The target was a cobalamin-dependent protein from Streptomyces. Its binding site was a mostly helical surface, with small and hydrophobic side chains in the middle and polar or charged ones around the rim.

Target sequence: MNDSVVIAVHPDHRATEPVGPVGTPAAAAGPVVLACVPGEQHSLALEALHAGLVELGLPTRMFGAAVPTEALTAAVRRLGPKAVLLWAQTRSTADLPLARHVADTRWGVKGARGHPAVLLGGPGWAGRPVRGMLRPPGLRDALGTLSALYDPLAPVTRS

Starting minibinder, 69 residues: MSLEEVKKLFERVRYSRLAPFFKSKEEFKSNFQDLMDFLKGSIDDSDEPSEEDEEEIKRILELLIRMLQ

Structure prediction before any mutation:
Amino acid sequence: MNDSVVIAVHPDHRATEPVGPVGTPAAAAGPVVLACVPGEQHSLALEALHAGLVELGLPTRMFGAAVPTEALTAAVRRLGPKAVLLWAQTRSTADLPLARHVADTRWGVKGARGHPAVLLGGPGWAGRPVRGMLRPPGLRDALGTLSALYDPLAPVTRS
Amino acid sequence: MSLEEVKKLFERVRYSRLAPFFKSKEEFKSNFQDLMDFLKGSIDDSDEPSEEDEEEIKRILELLIRMLQ
Repeated sequence: MNDSVVIAVHPDHRATEPVGPVGTPAAAAGPVVLACVPGEQHSLALEALHAGLVELGLPTRMFGAAVPTEALTAAVRRLGPKAVLLWAQTRSTADLPLARHVADTRWGVKGARGHPAVLLGGPGWAGRPVRGMLRPPGLRDALGTLSALYDPLAPVTRS
Repeated sequence: MSLEEVKKLFERVRYSRLAPFFKSKEEFKSNFQDLMDFLKGSIDDSDEPSEEDEEEIKRILELLIRMLQ
């Protein structure tokens, strides 16, 4: 309890990060994981999202095209991501069971377990049951949704 | 550079880098179309993009060109 850093030590604490003993601002927040599902080779749109997230300064782990199931699931458990966006261009690549498995992944202690937000990018997911997952229609919506996860002051849109 | 000029440059750069990995020009055009659809996804096809939307699209495409070169 006494090891907690006093939040208001610096008079201009809004302009400076409240640095705990670690001092790395994004190190405590899980990254956005970007991946094309297994068999999905068309990664250009995902590369555009990656560029946008990097420009916004959000922590990002880009895995690229055709990410094997085992690699994706291991990365999710290891990284504890804030969000995972899965790209699929066609119905045949839109692996809904994999997306559901990722969405159901939990880590951490009971009562405070983490879980990722799951976003489904690309036309392959159209017309699929996506309960509990998000389908951003384009880059602007994807960036806005992901940014809001990292901004505790971001308003929840009520309009 | 206009948005149309940036789009043409990106198409040429990306196609030349990826030609060995695509089975056809149609496959590449599909991948490029998916990118364009994603960039425009918040803009109604019946409406012109705003100046802010066009600048954002150009900026993202320019970043992608740099990353590929």

The target's L44, A45, A48, A51 and L139 formed the nonpolar middle, which the binder covered mainly with its second and third helices. At the rim, binder residues R14, D53 and R59 made salt bridges with the target's E47, R140 and E55, respectively.

Each variant was built on the template, meaning the best design up to that point, and compared with it. All structures and outcomes here were computed from predictions of the interface, and none was measured.

## Variant 1: N31G and F38V

With N31G and F38V, both in the second helix, the design was predicted to bind worse. N31 had rested against the target's H42 and L44, while F38 had nestled among A45, W87, G138 and L139 and shared a backbone hydrogen bond with L139.

The variant could not be placed reliably on the target. Both substitutions removed bulk, and glycine also tends to destabilize helices, so either could have been responsible.

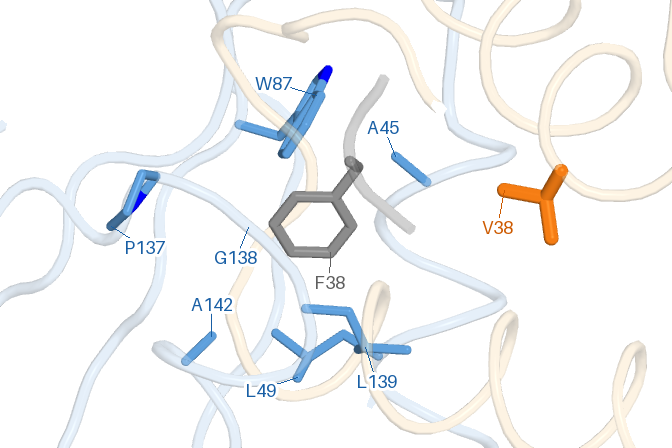
F38V laid onto the earlier pose near target A45, W87 and L139, with the old side chain in gray, the new one in orange and target residues in blue. Dashes in these pictures mark polar contacts in a single prediction; a bond that most other predictions lack is treated as absent in the text.

## Variant 2: F21K and N31H

The combination of F21K and N31H was predicted to bind much better. H31 kept the asparagine's contacts with target H42 and L44, reached Q41 as well, and hydrogen-bonded to H42. Binder position 21, in a loop, had no consistent contact as either residue, and binder I60 lost touch with target A48.

Histidine's broad, polar ring plausibly suited this edge of the site, although its effect cannot be separated from that of F21K. Both substitutions entered the template.

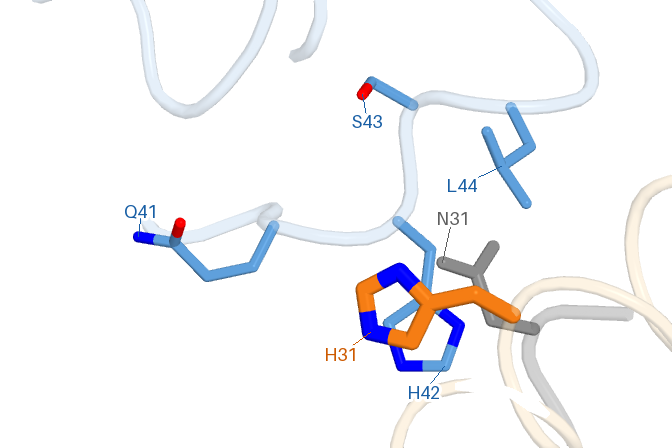
N31H beside target Q41, H42, S43 and L44.

## Variant 3: I60F

I60F, in the third helix, gave a design predicted to bind better. Isoleucine had touched only the target's L139, whereas phenylalanine extended to L143 too, probably covering this hydrophobic patch more fully.

Elsewhere, binder V13 met target L44 and binder M67 added target H50 and V54, while binder R14 let go of L44 and E47. F60 was carried forward.

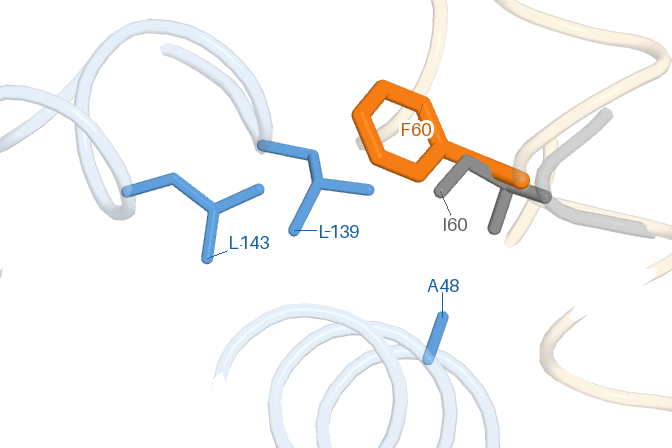
I60F with target A48, L139 and L143.

## Variant 4: D34K and G41A

The variant carrying D34K and G41A was predicted to bind much worse. In the template, D34 on the second helix hydrogen-bonded to target H42 and Q89, and the binder's loop residue G41 grazed target P137 and G138.

No dependable binding arrangement emerged. Lysine is longer than aspartate, oppositely charged and unable to accept its hydrogen bonds, which offers one explanation. Alanine might also have crowded the loop.

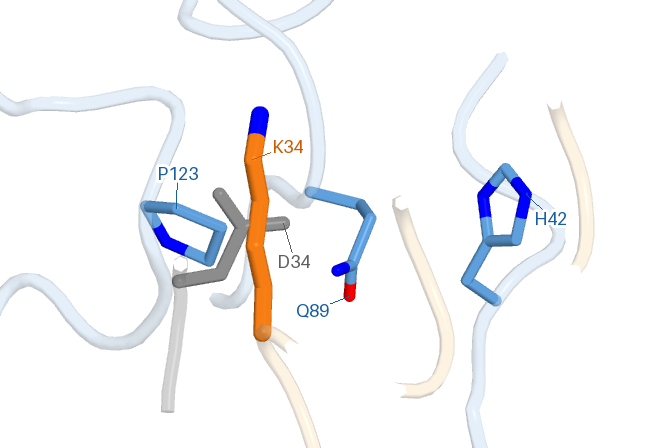
D34K near target H42, Q89 and P123.

## Variant 5: M67L

After M67L, near the end of the third helix, the design was predicted to bind much worse. Methionine had lain across the target's H50, A51 and V54, but leucine only brushed A51. Binder L63 and L64 also lost their respective contacts with target E55 and E47, although the salt bridge from binder R14 to E47 returned.

Leucine is similarly hydrophobic, so its shorter, branched shape was the likelier problem.

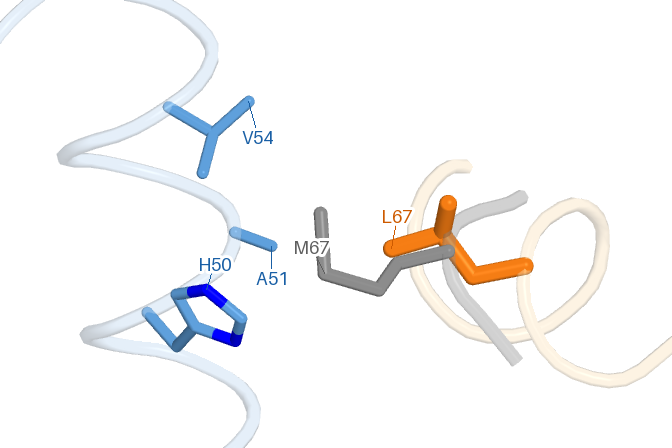
M67L opposite target H50, A51 and V54.

## Variant 6: M67S

The M67S variant was predicted to bind worse. Serine kept none of methionine's contacts, presumably because it was too short, and binder V13 and F28 came away from target L44.

The penalty was smaller than leucine's, so reach alone cannot explain the ranking at this position. The template kept M67.

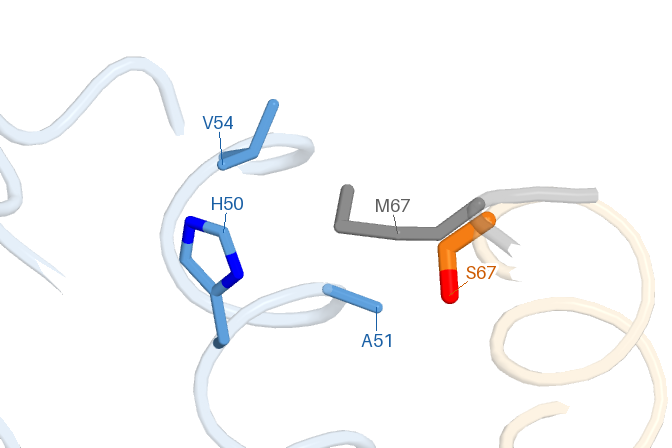
M67S with target H50, A51 and V54.

## Variant 7: F38L

With F38L alone, the design was predicted to bind much worse. Phenylalanine had sat among the target's A45, W87, G138 and L139, and with leucine there the binder had no trustworthy placement.

This pocket seems to need a large, flat ring as well as hydrophobicity. That reading also fits variant 1, which had valine here.

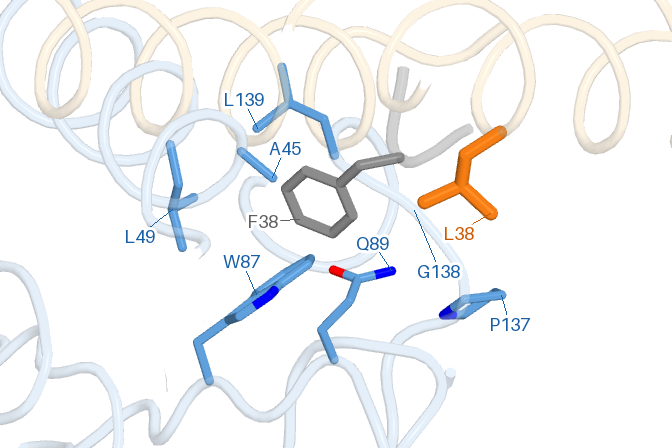
F38L laid onto the earlier pose, among target A45, W87, G138 and L139.

## Variant 8: H31Q

H31Q produced a variant predicted to bind worse. Like histidine, glutamine leaned on target H42 and L44, and it added hydrogen bonds to the backbone of S43 and L44. The surrounding contacts shifted: binder F10 met L44 and binder L35 met A45, while V13 and F28 left L44 and D34 fitted less closely against H42.

The new hydrogen bonds apparently did not repay the loss of the ring and the altered packing. Such bonds often bring little net gain, since polar groups give up water to form them.

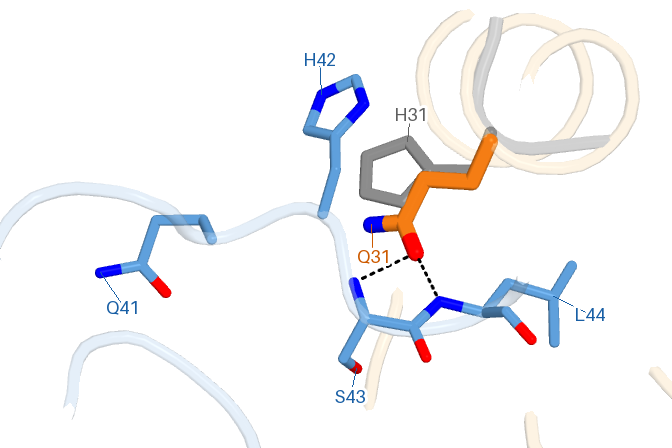
H31Q alongside target H42, S43 and L44.

## Variant 9: M67H

The design with M67H was predicted to bind better. Histidine stayed against target H50 and A51, gave up V54, and formed a hydrogen bond with H50. Binder K21 also gained a hydrogen bond to target S43, while binder R59 lost its salt bridge to target E55.

Unlike leucine or serine, histidine preserved much of methionine's coverage, and its polarity probably suited this partly polar rim. H67 joined K21, H31 and F60 in the template.

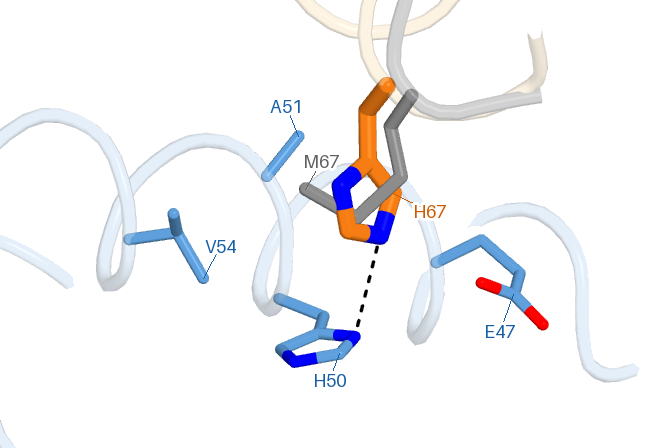
M67H near target E47, H50, A51 and V54.

## Variant 10: D34E

With D34E, the variant was predicted to bind much worse. Aspartate had hydrogen-bonded to both H42 and Q89 of the target. Glutamate kept the bond to H42 and still touched Q89, but no longer hydrogen-bonded to it. Binder H31 regained its bond to H42.

The charge was unchanged, which suggests that the extra methylene spoiled the spacing needed to bridge H42 and Q89.

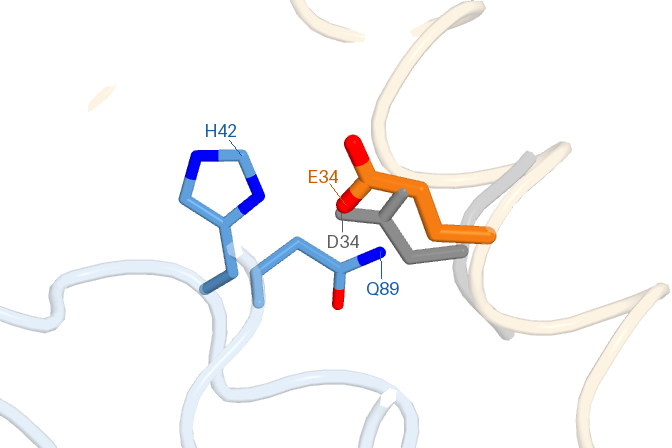
D34E with target H42 and Q89.

## Variant 11: H31Q and D34E

Together, H31Q and D34E gave a design predicted to bind worse. Q31 again hydrogen-bonded to the target backbone at S43 and L44, E34 again lacked the bond to Q89, and binder V13 and F28 withdrew from L44.

The drop was milder than for D34E alone. These positions lie about a helical turn apart and share target H42 as a partner, which may be why their effects did not simply add.

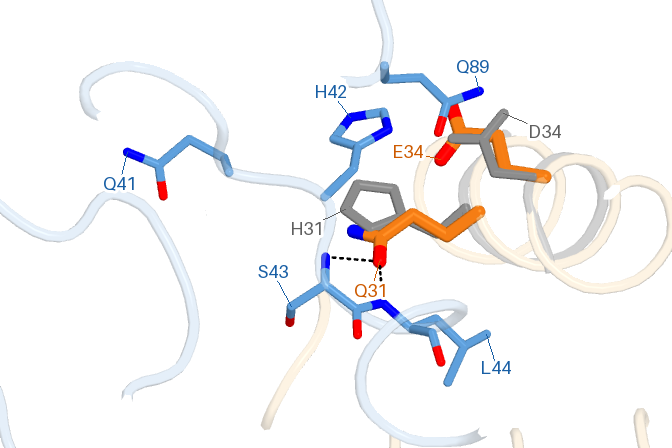
H31Q and D34E beside target H42, S43, L44 and Q89.

## Variant 12: H31Q

H31Q by itself, now on the template containing H67, was predicted to bind worse. Glutamine made the same backbone hydrogen bonds as before. Binder F22 and L35 gained contacts, but V13 and F28 lost target L44, and K21 lost its bond to target S43.

Seeing this result on two templates strengthens the inference that histidine fitted the neighborhood better.

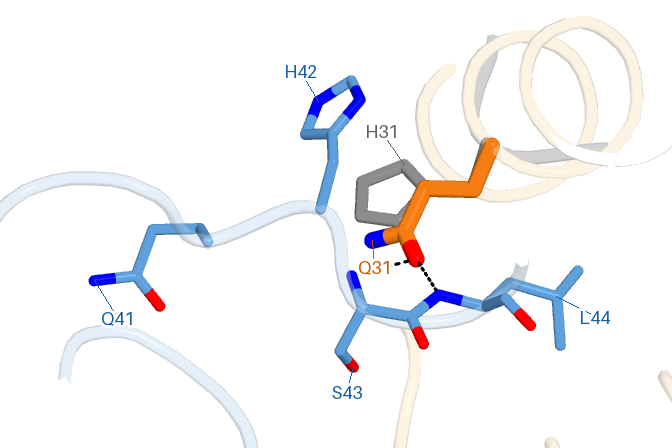
H31Q with target Q41, H42, S43 and L44.

## Variant 13: D53E

The D53E variant, altered in the third helix, was predicted to bind much worse. Aspartate had formed a salt bridge with target R140, whereas glutamate found no lasting partner. The bond from binder K21 to target S43 disappeared too.

As at position 34, keeping the charge was not enough. The shorter side chain probably held its carboxylate where the arginine could meet it.

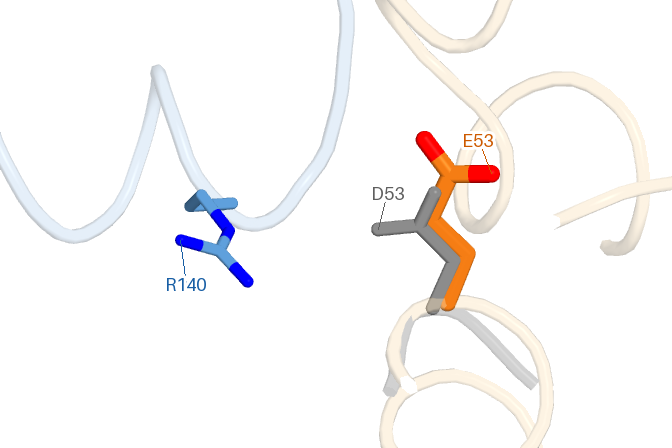
D53E and target R140.

## Variant 14: R17E

R17E, in a binder loop, yielded a design predicted to bind much worse. Arginine had made only glancing contact with target E47, and glutamate made none consistently. Binder V13, K21 and F28 all lost their hold on the target's S43 and L44 stretch.

So faint a direct contact hardly explains the size of the effect. A negative charge near E47 may have been repelled, shifting the loop and its neighbors.

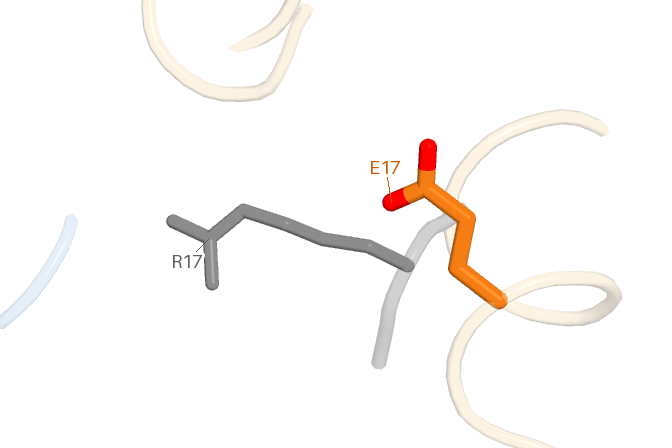
R17E with the old binder laid onto the new pose and no target residue near enough to draw.

## Variant 15: R17D and F38T

The pairing of R17D with F38T was predicted to bind much worse. The binder's position became uncertain, leaving no new contacts to interpret.

Threonine removed the ring from the pocket by target W87, and aspartate reversed the charge near target E47. Both changes resembled earlier unfavorable ones, but their shares of this loss are unknown.

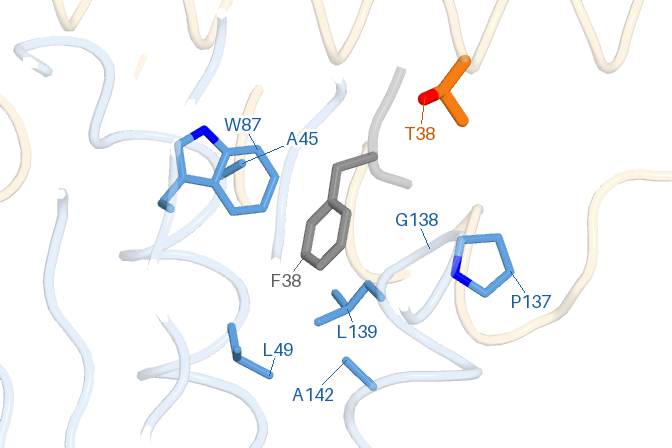
F38T laid onto the earlier pose, near target A45, W87, G138 and L139.

## Variant 16: D34E and D53E

With both D34E and D53E, the design was predicted to bind much worse. Each substitution repeated its solo behavior: position 34 lost its hydrogen bond to target Q89, and position 53 its salt bridge to R140.

Binder H67 also stopped hydrogen-bonding to target H50, and V13 and F28 left target L44. The return of binder R14 to L44 and E47 evidently did not compensate.

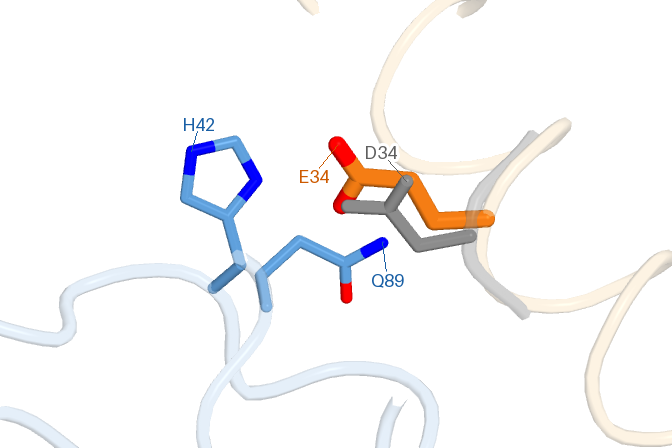
D34E next to target H42 and Q89.

## Variant 17: L64Y and R66Q

L64Y and R66Q, both in the third helix, made a variant predicted to bind much worse. L64 had fitted against target E47 and A48, and tyrosine held neither. Position 66 had no regular contact before or after. Other losses included the salt bridge from binder D53 to target R140.

Tyrosine may have been too bulky for this close approach between helices, though R66Q could have contributed.

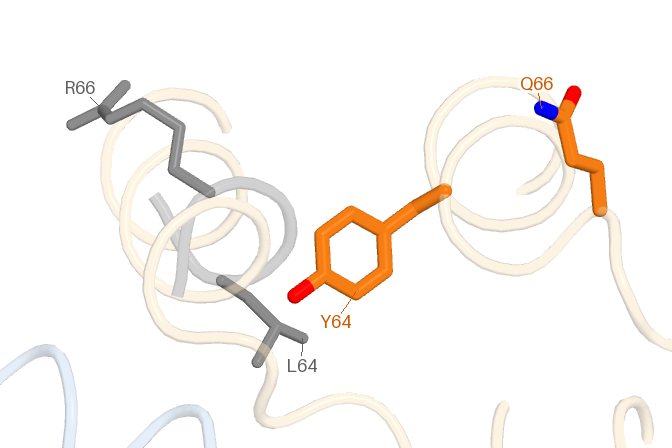
L64Y and R66Q with the old binder laid onto the new pose and no target residue within drawing distance.

## Variant 18: F60L

The F60L variant was predicted to bind worse. Leucine retained target L139 but lost L143. Salt bridges also changed, with binder R59 regaining target E55 and binder E56 losing target R140.

Neither leucine nor the original isoleucine engaged L143, supporting the idea that phenylalanine's reach mattered. The template kept F60.

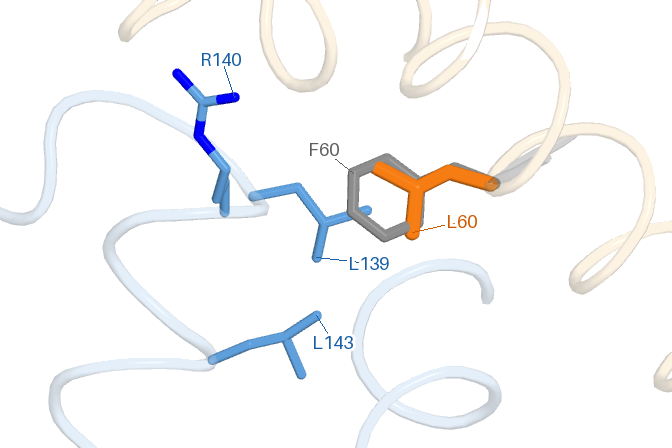
F60L with target L139, R140 and L143.

## What the target wants

The best design was variant 9, which carried F21K, N31H, I60F and M67H. It was predicted to bind much better than the starting design, with a confidently modelled interface.

Final sequence: MSLEEVKKLFERVRYSRLAPKFKSKEEFKSHFQDLMDFLKGSIDDSDEPSEEDEEEIKRFLELLIRHLQ

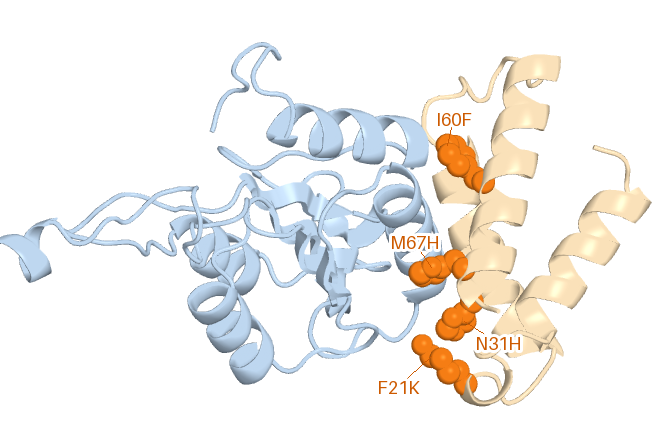
The final complex, with the target in pale blue, the binder in pale orange and the side chains changed from the start as orange spheres.

The predictions favor aromatic side chains around the target's L139: binder F38 in the pocket by A45 and W87, and F60 extending to L143. Smaller aliphatic residues fared worse at both. The binder's V13, F28 and L35 covered target L44, while L63 and L64 lay along the same target helix, where extra bulk at 64 looks risky.

At the rim, they favor histidines at binder positions 31 and 67, against target H42 and H50. They also favor aspartates at 34, bridging target H42 and Q89, and at 53, pairing with R140.

The changes to avoid, by these predictions, are lengthening either aspartate, placing an acid at 17, using glutamine at 31, and putting leucine or serine at 67. At this site, a side chain's length and shape appear to matter as much as its chemical class.